Q: What chemical problem does this site on PhoE, a broad specificity phosphatase from Aquamicrobium, pose for a nanobody?

A: It mixes hydrophobic side chains with arginines and exposed backbone. A binder has to cover the greasy parts while giving the polar groups partners to replace the water they lose. All structures and binding changes here are computed, not measured.

Q: The target sequence is: MEQKSLSQAQRLATQIPDADRVWHGPELMVLETANALGLKGEPVAALADQNFGLWAGRRLAELDPAELAAWMSDPDVAPHGGETLNDLRRRIAAFLKENLGLSGHTLAITHPAVIRAAVCEVLGAPSQAFRAVDVQPLSLTHFTSDGRRWALRMVSR

The starting nanobody is: ELQLVESGGGLVQAGGSLTVSCAASGFIDDDWTMGWSRQAPGKERELVAAINSNGKTSYADTVKGRFTISRDNAKNTLYLQMNSLKPEDTAMYYCAKFDRDGNDFYKYWGQGTQVTVSG

Predicted complex (target, then binder):
């Protein structure tokens, strides 16, 4: 993690309430984030970043513009061969359903795409809303469960 | 921040030509894809043409051979030259720029410029 990112993570760590469990995506980047926050957690496959197939690590200039446009407009296509937007939403919907009854406070360290999918699922939002959810680096998003449904908790100003 | 401003729309007779422009300000890097989409009343927005920083272009089948996308890097301006216009080309034309967002992408839209083809 870069020097600037470490400082940001350390400042965030002072704002995170204690958690009964810490989960993180399986990728090195999120493990490094957990370490920078002083947290020990368990990897959870469902919290993995969206699978971008053959586009992973590629520059925009290396991609077919028509495929890129299709990706950005149709939630049921994946020109890259990985997960469509709706594939990701189904994976995250299943994760949320499996954890409806979980008691206590869980901290999940994951990726913006996973958070966007979770927000869309909790709100019942159409996939057009996916990229309207702006997830800043090292931001916190709060969800609550009453055992029957999830709610998005808005932070007061 | 990036802003996209379209211009050059207007009323033109069928068979005519028109060029629309998109001025970009706040351009960030040299790895980009830009394009034009259009939306006619009662229809979904469709990609019309795109060009990336390597110069590769893509066109919708409905406009191939009639429309040409180009970019003037010195002026930071994207162009769509539209020839042999048909009434079916009547739409609001939107400029878009795609940028990297981690492993995903996001795009910026302008407010659009209206092209109306009569006759």
């Amino acid at each position: 993690m870069e020097q600037k990112s470490l400082s940001q993570a350390q400042r965030l760590a002072t704002q995170i309430p204690d958690a009964d469990r810490v989960w993180h995506g399986p990728e090195l980047m999120v493990l490094e984030t957990a370490n920078a926050l002083g947290l020990k957690g368990e990897p959870v496959a469902a919290l993995a970043d969206q699978n971008f197939g053959l586009w992973a690590g590629r520059r925009l200039a290396e991609l077919d513009p028509a495929e890129l446009a299709a990706w950005m407009s149709d939630p049921d296509v994946a020109p890259h061969g990985g997960e469509t937007l709706n594939d990701l939403r189904r994976r995250i919907a299943a994760f949320l359903k499996e954890n409806l009854g979980l008691s206590g406070h869980t901290l999940a360290i994951t990726h913006p795409a996973v958070i966007r999918a979770a927000v869309c699922e909790v709100l019942g939002a159409p996939s057009q809303a996916f990229r309207a959810v702006d997830v800043q680096p090292l931001s916190l998003t709060h969800f609550t469960s009453d055992g029957r449904r999830w709610a998005l908790r808005m932070v007061s100003r | 921040e990036l802003q996209l401003v379209e211009s050059g729309g207007g009323l033109v007779q069928a068979g005519g030509s028109l060029t629309v422009s998109c001025a970009a300000s706040g351009f960030i890097d040299d790895d980009w894809t830009m394009g034009w989409s259009r939306q006619a009343p009662g229809k979904e927005r469709e990609l019309v043409a795109a060009i990336n920083s390597n110069g590769k272009t893509s066109y919708a089948d409905t406009v191939k051979g009639r429309f040409t996308i180009s970019r003037d890097n010195a002026k930071n301006t994207l162009y769509l030259q539209m020839n042999s216009l048909k009434p079916e080309d009547t739409a609001m034309y939107y400029c878009a720029k795609f940028d990297r967002d981690g492993n995903d992408f996001y795009k910026y839209w302008g407010q659009g410029t209206q092209v109306t083809v009569s006759g």

Numbering runs sequentially along each chain, without an antibody scheme. The binder's Arg100, in CDR3, hydrogen-bonds to the backbone of target Arg58. Should Arg100→Trp go into affinity maturation?

A: No; predicted binding suffers badly. The model cannot place this variant reliably, so there are no new contacts to read. A rigid indole may be a poor substitute for a flexible, charged hydrogen-bond donor.

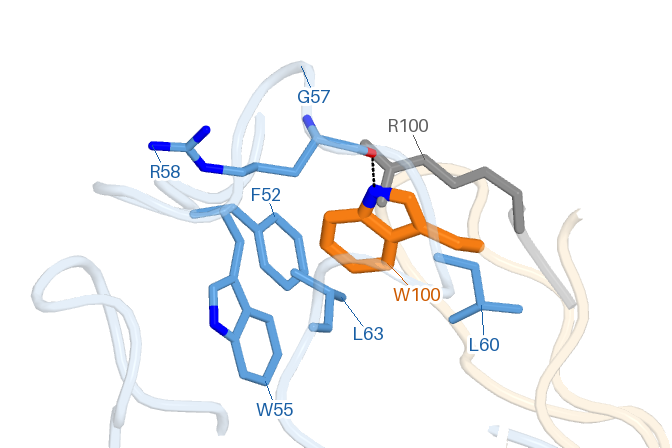
Arg100→Trp near target Trp55, Arg58 and Leu60, with the old side chain gray, the new one orange and target residues blue. The close-ups each come from a single predicted structure, whose polar contacts are dashed; only those that persist from model to model count as bonds in the text.

Q: In CDR2, Asn54 rests against target Ala61 and hydrogen-bonds to its backbone. Is Asn54→Met favorable?

A: No, it is predicted to be strongly unfavorable. No trustworthy arrangement of the complex emerges, which leaves the cause open.

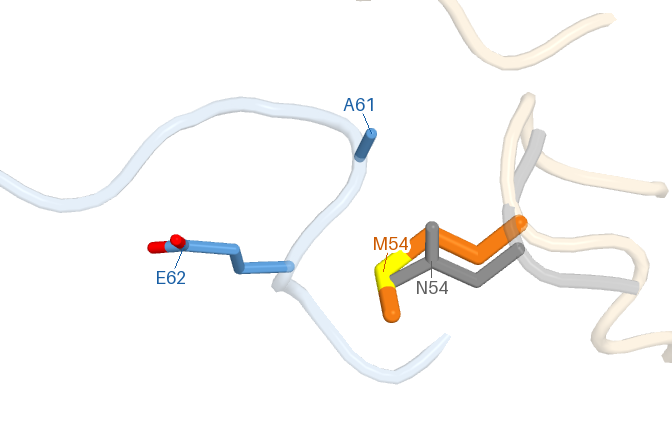
Asn54→Met beside target Ala61 and Glu62.

Q: Phe98, in CDR3, lies against target Leu68, Ala69 and Met72. How does predicted affinity change with Phe98→Tyr?

A: It rises, and this variant becomes the running best. Tyrosine covers the same helical residues. Its hydroxyl may suit a partly exposed position, though the contacts do not explain the gain.

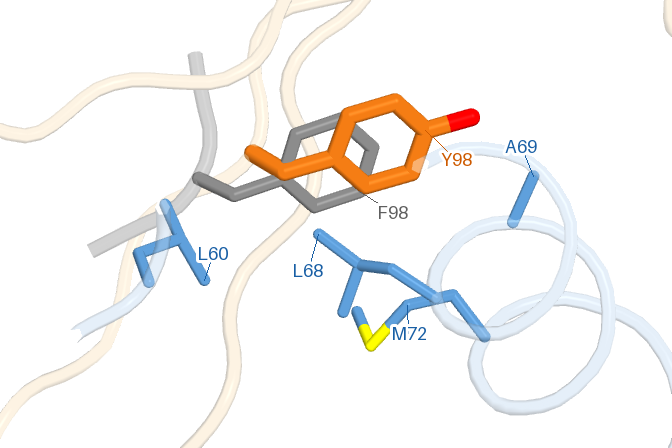
Phe98→Tyr with target Leu68, Ala69 and Met72.

Q: With Tyr98 in place, CDR3's Lys107 touches target Met72 and hydrogen-bonds to its backbone. Should Lys107→Ala be adopted?

A: Yes; it is predicted to boost binding and joins Tyr98 in the running best. Alanine only grazes Met72, but binder Asn52 gains a hydrogen bond to the backbone of target Leu63, and binder Asp101 replaces Asp104 as the salt-bridge partner of target Arg116. Removing the long lysine may let the loops settle better, despite some lost contacts.

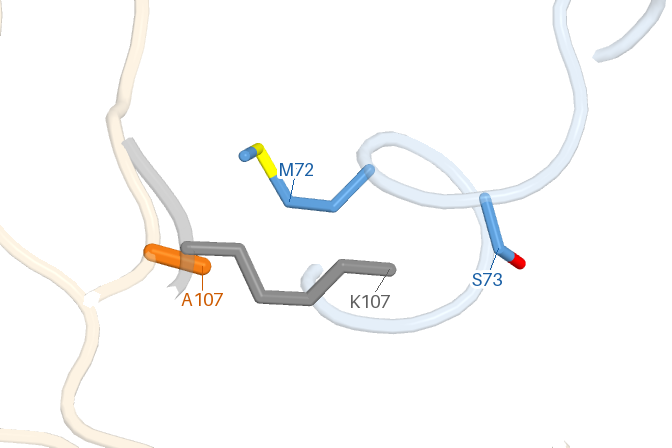
Lys107→Ala next to target Met72 and Ser73.

Q: Asp31, in CDR1, contacts target Arg59 and Leu60 and hydrogen-bonds to the backbone of Leu60 and Ala61. Is Asp31→Val a favorable mutation?

A: No, modelled binding is far weaker. Valine touches Leu60 and Ala61, but its side chain cannot accept hydrogen bonds, which is probably the main cost. The salt bridge from binder Asp30 to target Arg59 also disappears.

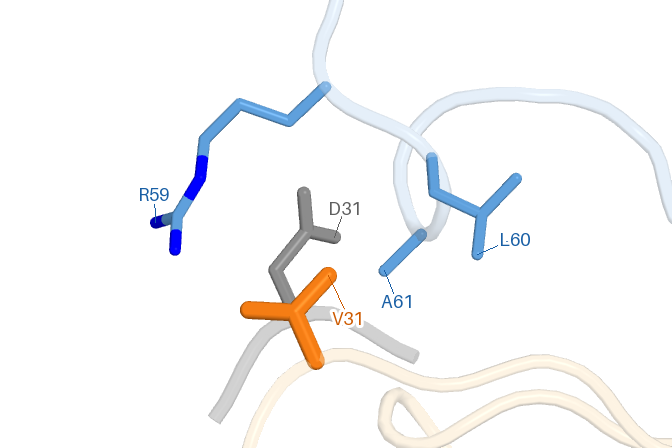
Asp31→Val with target Arg59, Leu60 and Ala61.

Q: Describe the change in predicted affinity when Asp31→Asn puts an amide against that same backbone.

A: It falls, though less than with valine. Asparagine keeps the local packing and hydrogen bonds, while in CDR3 the links from Asp101 to target Arg116 and from Asp104 to target Trp71 are lost. Together, the two variants suggest that hydrogen bonding matters here and that negative charge near target Arg59 adds to it.

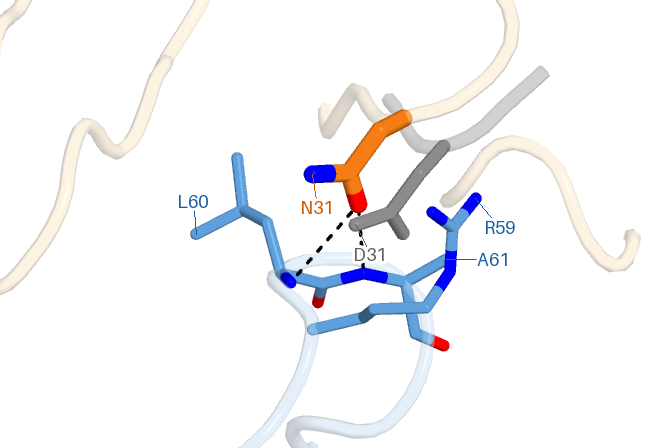
Asp31→Asn alongside target Arg59, Leu60 and Ala61.

Q: CDR3's Asn103 leans on target Phe52. Should Asn103→Trp be carried forward?

A: No; it is expected to undermine binding severely. Tryptophan keeps Phe52 and reaches target Ala56 and Gly57, but binder Asn52 loses its bond to target Leu63, and binder Asp101 its salt bridge. Making room for the ring may shift the rest of the interface.

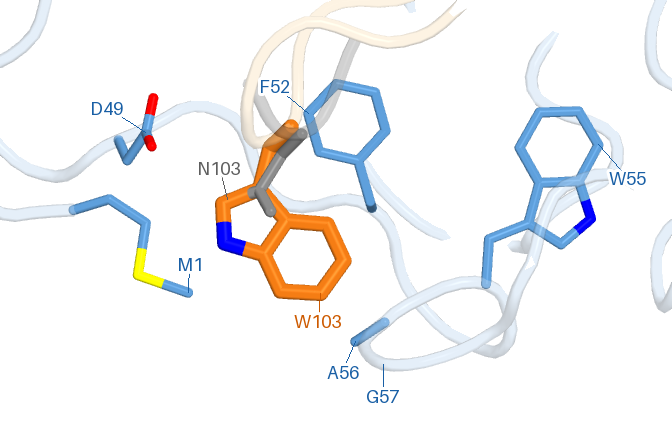
Asn103→Trp among target Asp49, Phe52, Ala56 and Gly57.

Q: Back at binder Asn54, with its hydrogen bond to the backbone of target Ala61, is Asn54→Lys favorable?

A: It is about neutral in the prediction, so asparagine stays. Lysine still touches Ala61 but gives up the hydrogen bond, which suggests that this bond is dispensable.

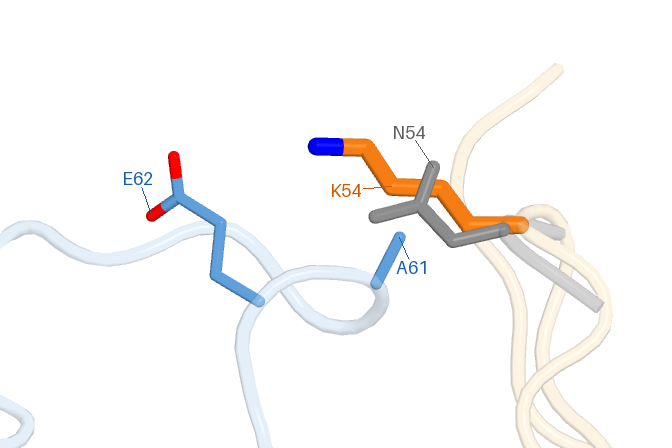
Asn54→Lys near target Ala61 and Glu62.

Q: What does Asn54→Arg, at the same contact with Ala61, do to predicted affinity?

A: It holds roughly steady, and the running best is unchanged. Arginine touches Ala61 and trades the hydrogen bond for a salt bridge with target Glu62. Since two long, charged side chains are tolerated, methionine's trouble may be its lack of polarity.

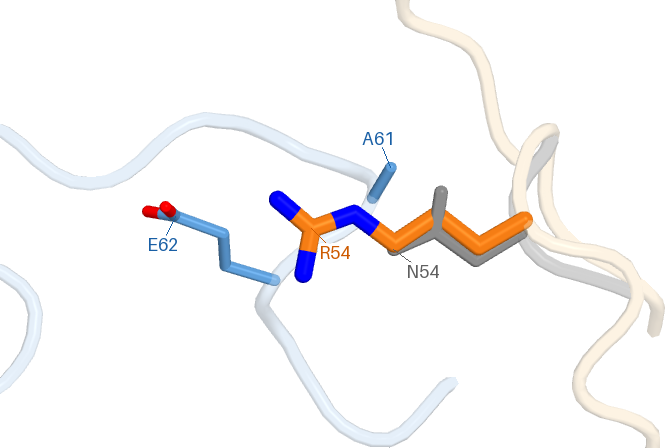
Asn54→Arg with target Ala61 and Glu62.

Q: Asp104, in CDR3, touches target Phe52, hydrogen-bonds to Trp71 and forms a salt bridge with Arg131. Should Asp104→Ile go in?

A: No; it weakens computed binding. Isoleucine lies against target Arg116 and keeps none of those interactions. A hydrocarbon apparently cannot stand in for a carboxylate that satisfies both an indole NH and a positive charge.

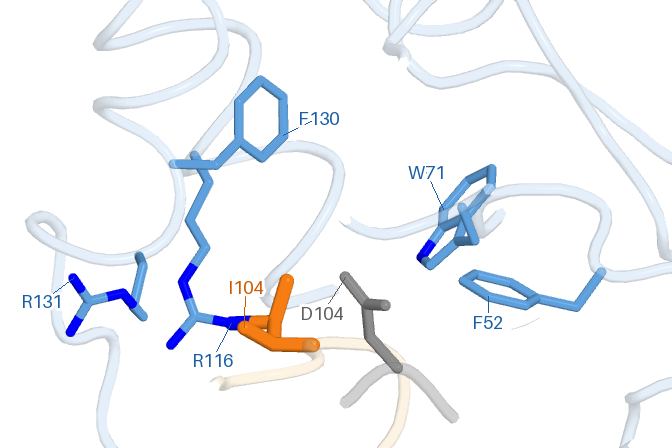
Asp104→Ile among target Phe52, Trp71, Arg116 and Arg131.

Q: Is Asn103→Tyr favorable, where the binder's asparagine meets target Phe52?

A: No, the prediction is much worse. Tyrosine contacts target Pro112 instead, and binder Asn52 again loses its bond to target Leu63. Like tryptophan, it may be too large for the space that asparagine occupies.

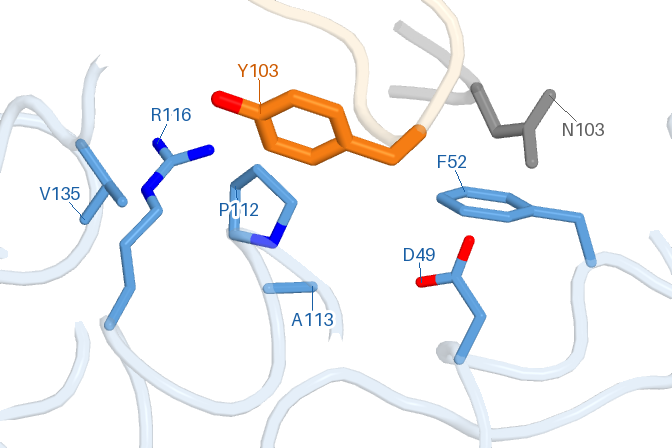
Asn103→Tyr near target Asp49, Phe52 and Pro112.

Q: CDR3's Asp101 forms a salt bridge with target Arg116. Describe the effect of Asp101→Arg.

A: Predicted affinity stays about level, and aspartate is retained. The new arginine sits close to the like charge of Arg116, but it pairs with target Asp134 and hydrogen-bonds to the backbone of target Arg131 and Val133. These gains plausibly offset the repulsion and the lost salt bridges, including that of binder Asp30.

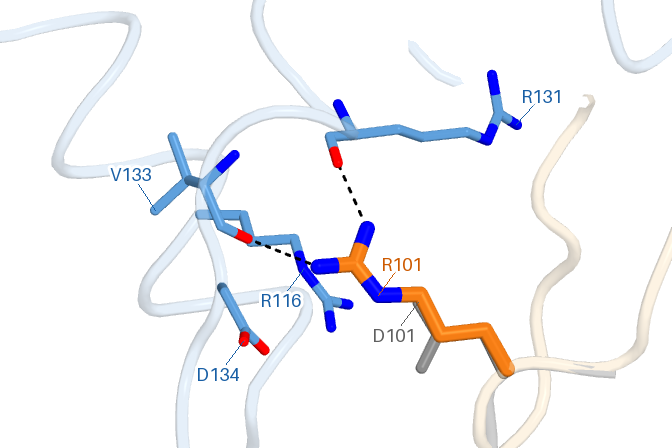
Asp101→Arg with target Arg116, Arg131, Val133 and Asp134.

Q: The binder's Ser58, in CDR2, sits against target Ala66. Does Ser58→Trp belong in the design?

A: No; it is predicted to reduce binding. Tryptophan adds contact with target Pro65, but binder Thr33 loses Pro65, framework Leu47 loses Ala66, and binder Asn52 loses its bond to target Leu63. The ring seems to push its neighbors off the helix.

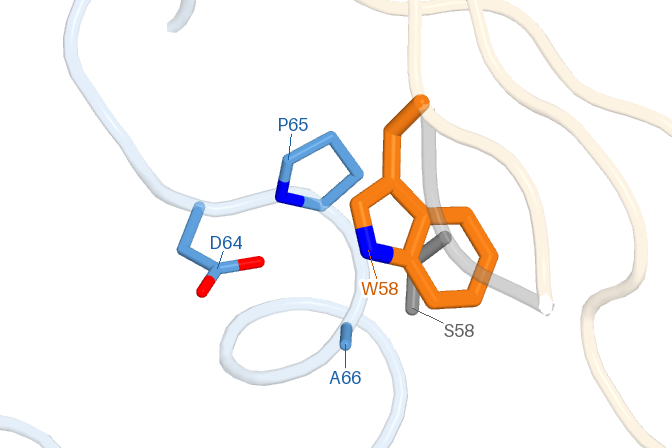
Ser58→Trp beside target Asp64, Pro65 and Ala66.

Q: CDR2's Asn52 hydrogen-bonds to the backbone of target Ala61 and Leu63 and nestles against Ala61 and Pro65. Is Asn52→Asp favorable?

A: No, it is highly unfavorable in the model. Aspartate touches Ala61 but makes neither hydrogen bond, and binder Asn54 also lets go of Ala61. The shape hardly changes, so the likely problem is replacing an amide, which can donate to backbone carbonyls, with a charged acceptor.

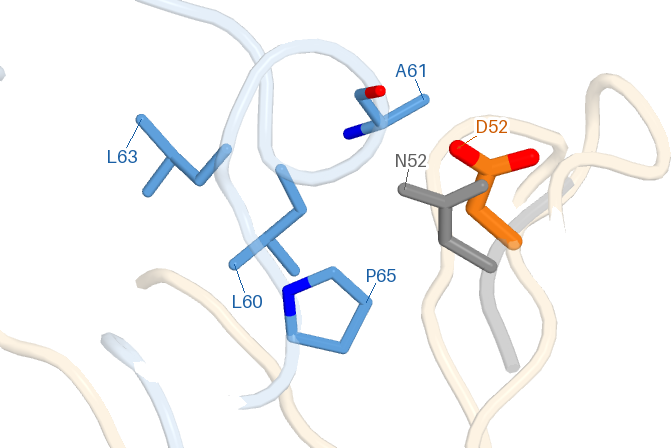
Asn52→Asp with target Ala61, Leu63 and Pro65.

Q: How does predicted affinity respond to Asn103→Phe, again at the contact with target Phe52?

A: It falls steeply. Phenylalanine only brushes target Asp49 and Phe52, and binder Asp104 loses its hydrogen bond to target Trp71. Three aromatics now fare alike, suggesting a need for something small and polar.

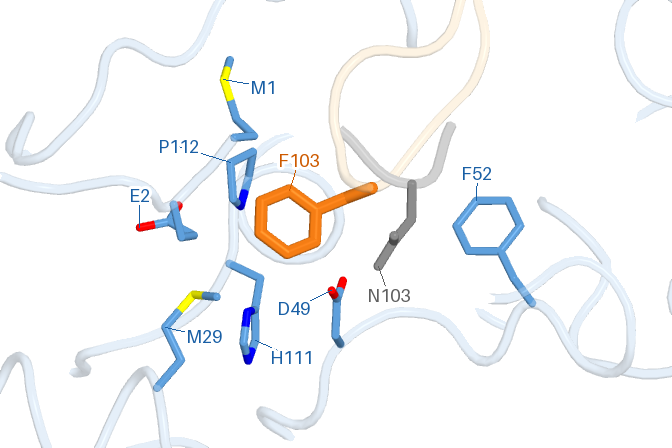
Asn103→Phe among target Asp49, Phe52, His111 and Pro112.

Q: Returning to the binder arginine that bonds to the backbone of target Arg58, should Arg100→Glu be included?

A: No; expected binding drops sharply. Glutamate makes only glancing contact with target Leu60, and binder Asn103 and Asp104 both come away from target Phe52. Taken with the tryptophan round, this suggests that arginine's backbone bond helps position CDR3.

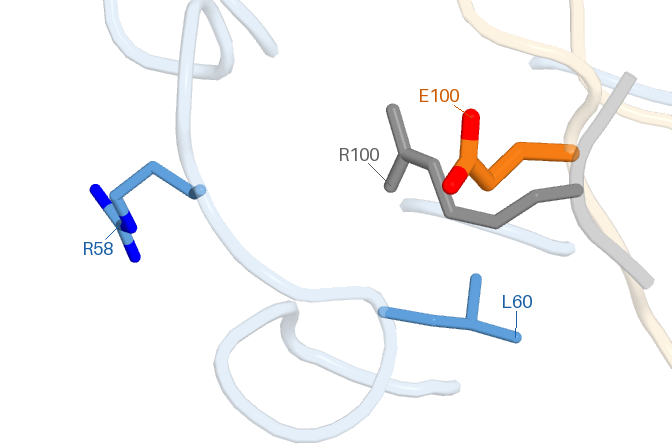
Arg100→Glu near target Arg58 and Leu60.

Q: Is Asn52→Tyr favorable, where the binder's amide engages the backbone of target Ala61 and Leu63?

A: No, it is predicted to be very unfavorable. The modelled placement is too uncertain to interpret, but tyrosine, like aspartate, presumably cannot reproduce the amide's hydrogen bonds.

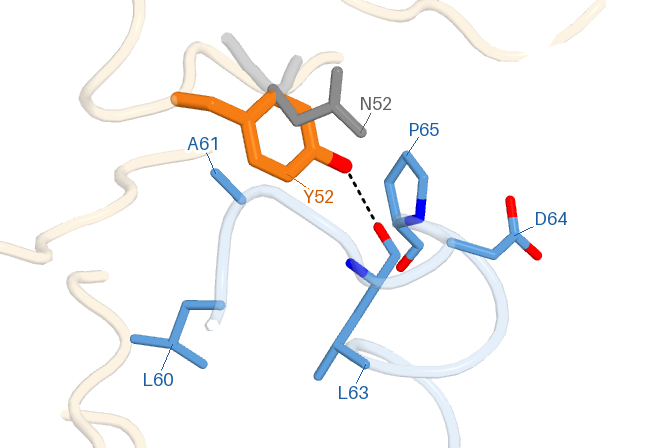
Asn52→Tyr alongside target Ala61, Leu63 and Pro65.

Q: Tyr106, in CDR3, just skims target Met72 and Arg131. Describe the change from Tyr106→Ser.

A: Predicted affinity rises, making this the running best. Serine has only marginal contact with Met72, so the contacts offer no clear explanation. Shedding a bulky, little-used ring may help the loop fit.

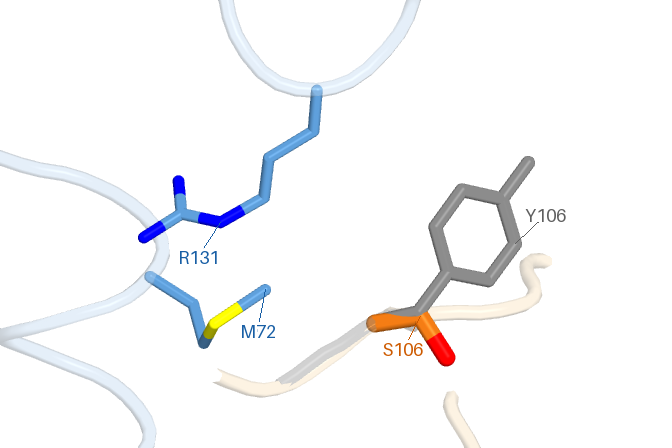
Tyr106→Ser with target Met72 and Arg131.

Q: Which design ranks highest overall?

A: The one carrying Phe98→Tyr, Lys107→Ala and Tyr106→Ser. It has a confidently modelled interface and far better predicted binding than the start.

Its sequence is: ELQLVESGGGLVQAGGSLTVSCAASGFIDDDWTMGWSRQAPGKERELVAAINSNGKTSYADTVKGRFTISRDNAKNTLYLQMNSLKPEDTAMYYCAKYDRDGNDFSAYWGQGTQVTVSG

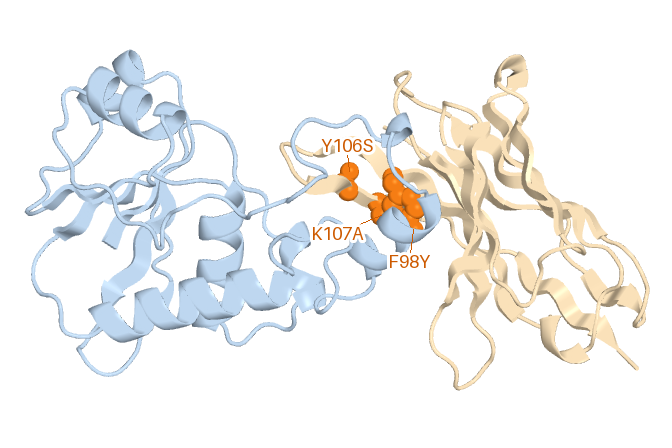
The whole final complex, with the target pale blue, the binder pale orange and its mutated side chains Tyr98, Ser106 and Ala107 as orange spheres.

Q: What does this target want from a binder?

A: The predictions favor an aromatic center surrounded by well-matched polar groups. Binder Tyr98 covers target Leu68, Ala69 and Met72. Binder Phe105 lies among target Trp55, Leu60, Leu63, Leu68, Trp71 and Met72, although no round tests its importance.

Along the target backbone from Arg58 to Leu63, they favor a carboxylate at binder position 31, a small amide at 52 and arginine at 100. Binder position 104 does better as aspartate, facing target Trp71 and Arg131, and 103 as asparagine, which in the final model hydrogen-bonds to target Asp49. Small side chains are preferred at binder positions 106 and 107, while 54 tolerates lysine or arginine and 101 tolerates arginine.

On the binder, the predictions argue against aromatics at 103, large rings at 52, 58 or 100, hydrophobic replacements at 31, 54 or 104, and negative charge at 52 or 100. They favor preserving the polar fit over adding bulk to reach more of the target.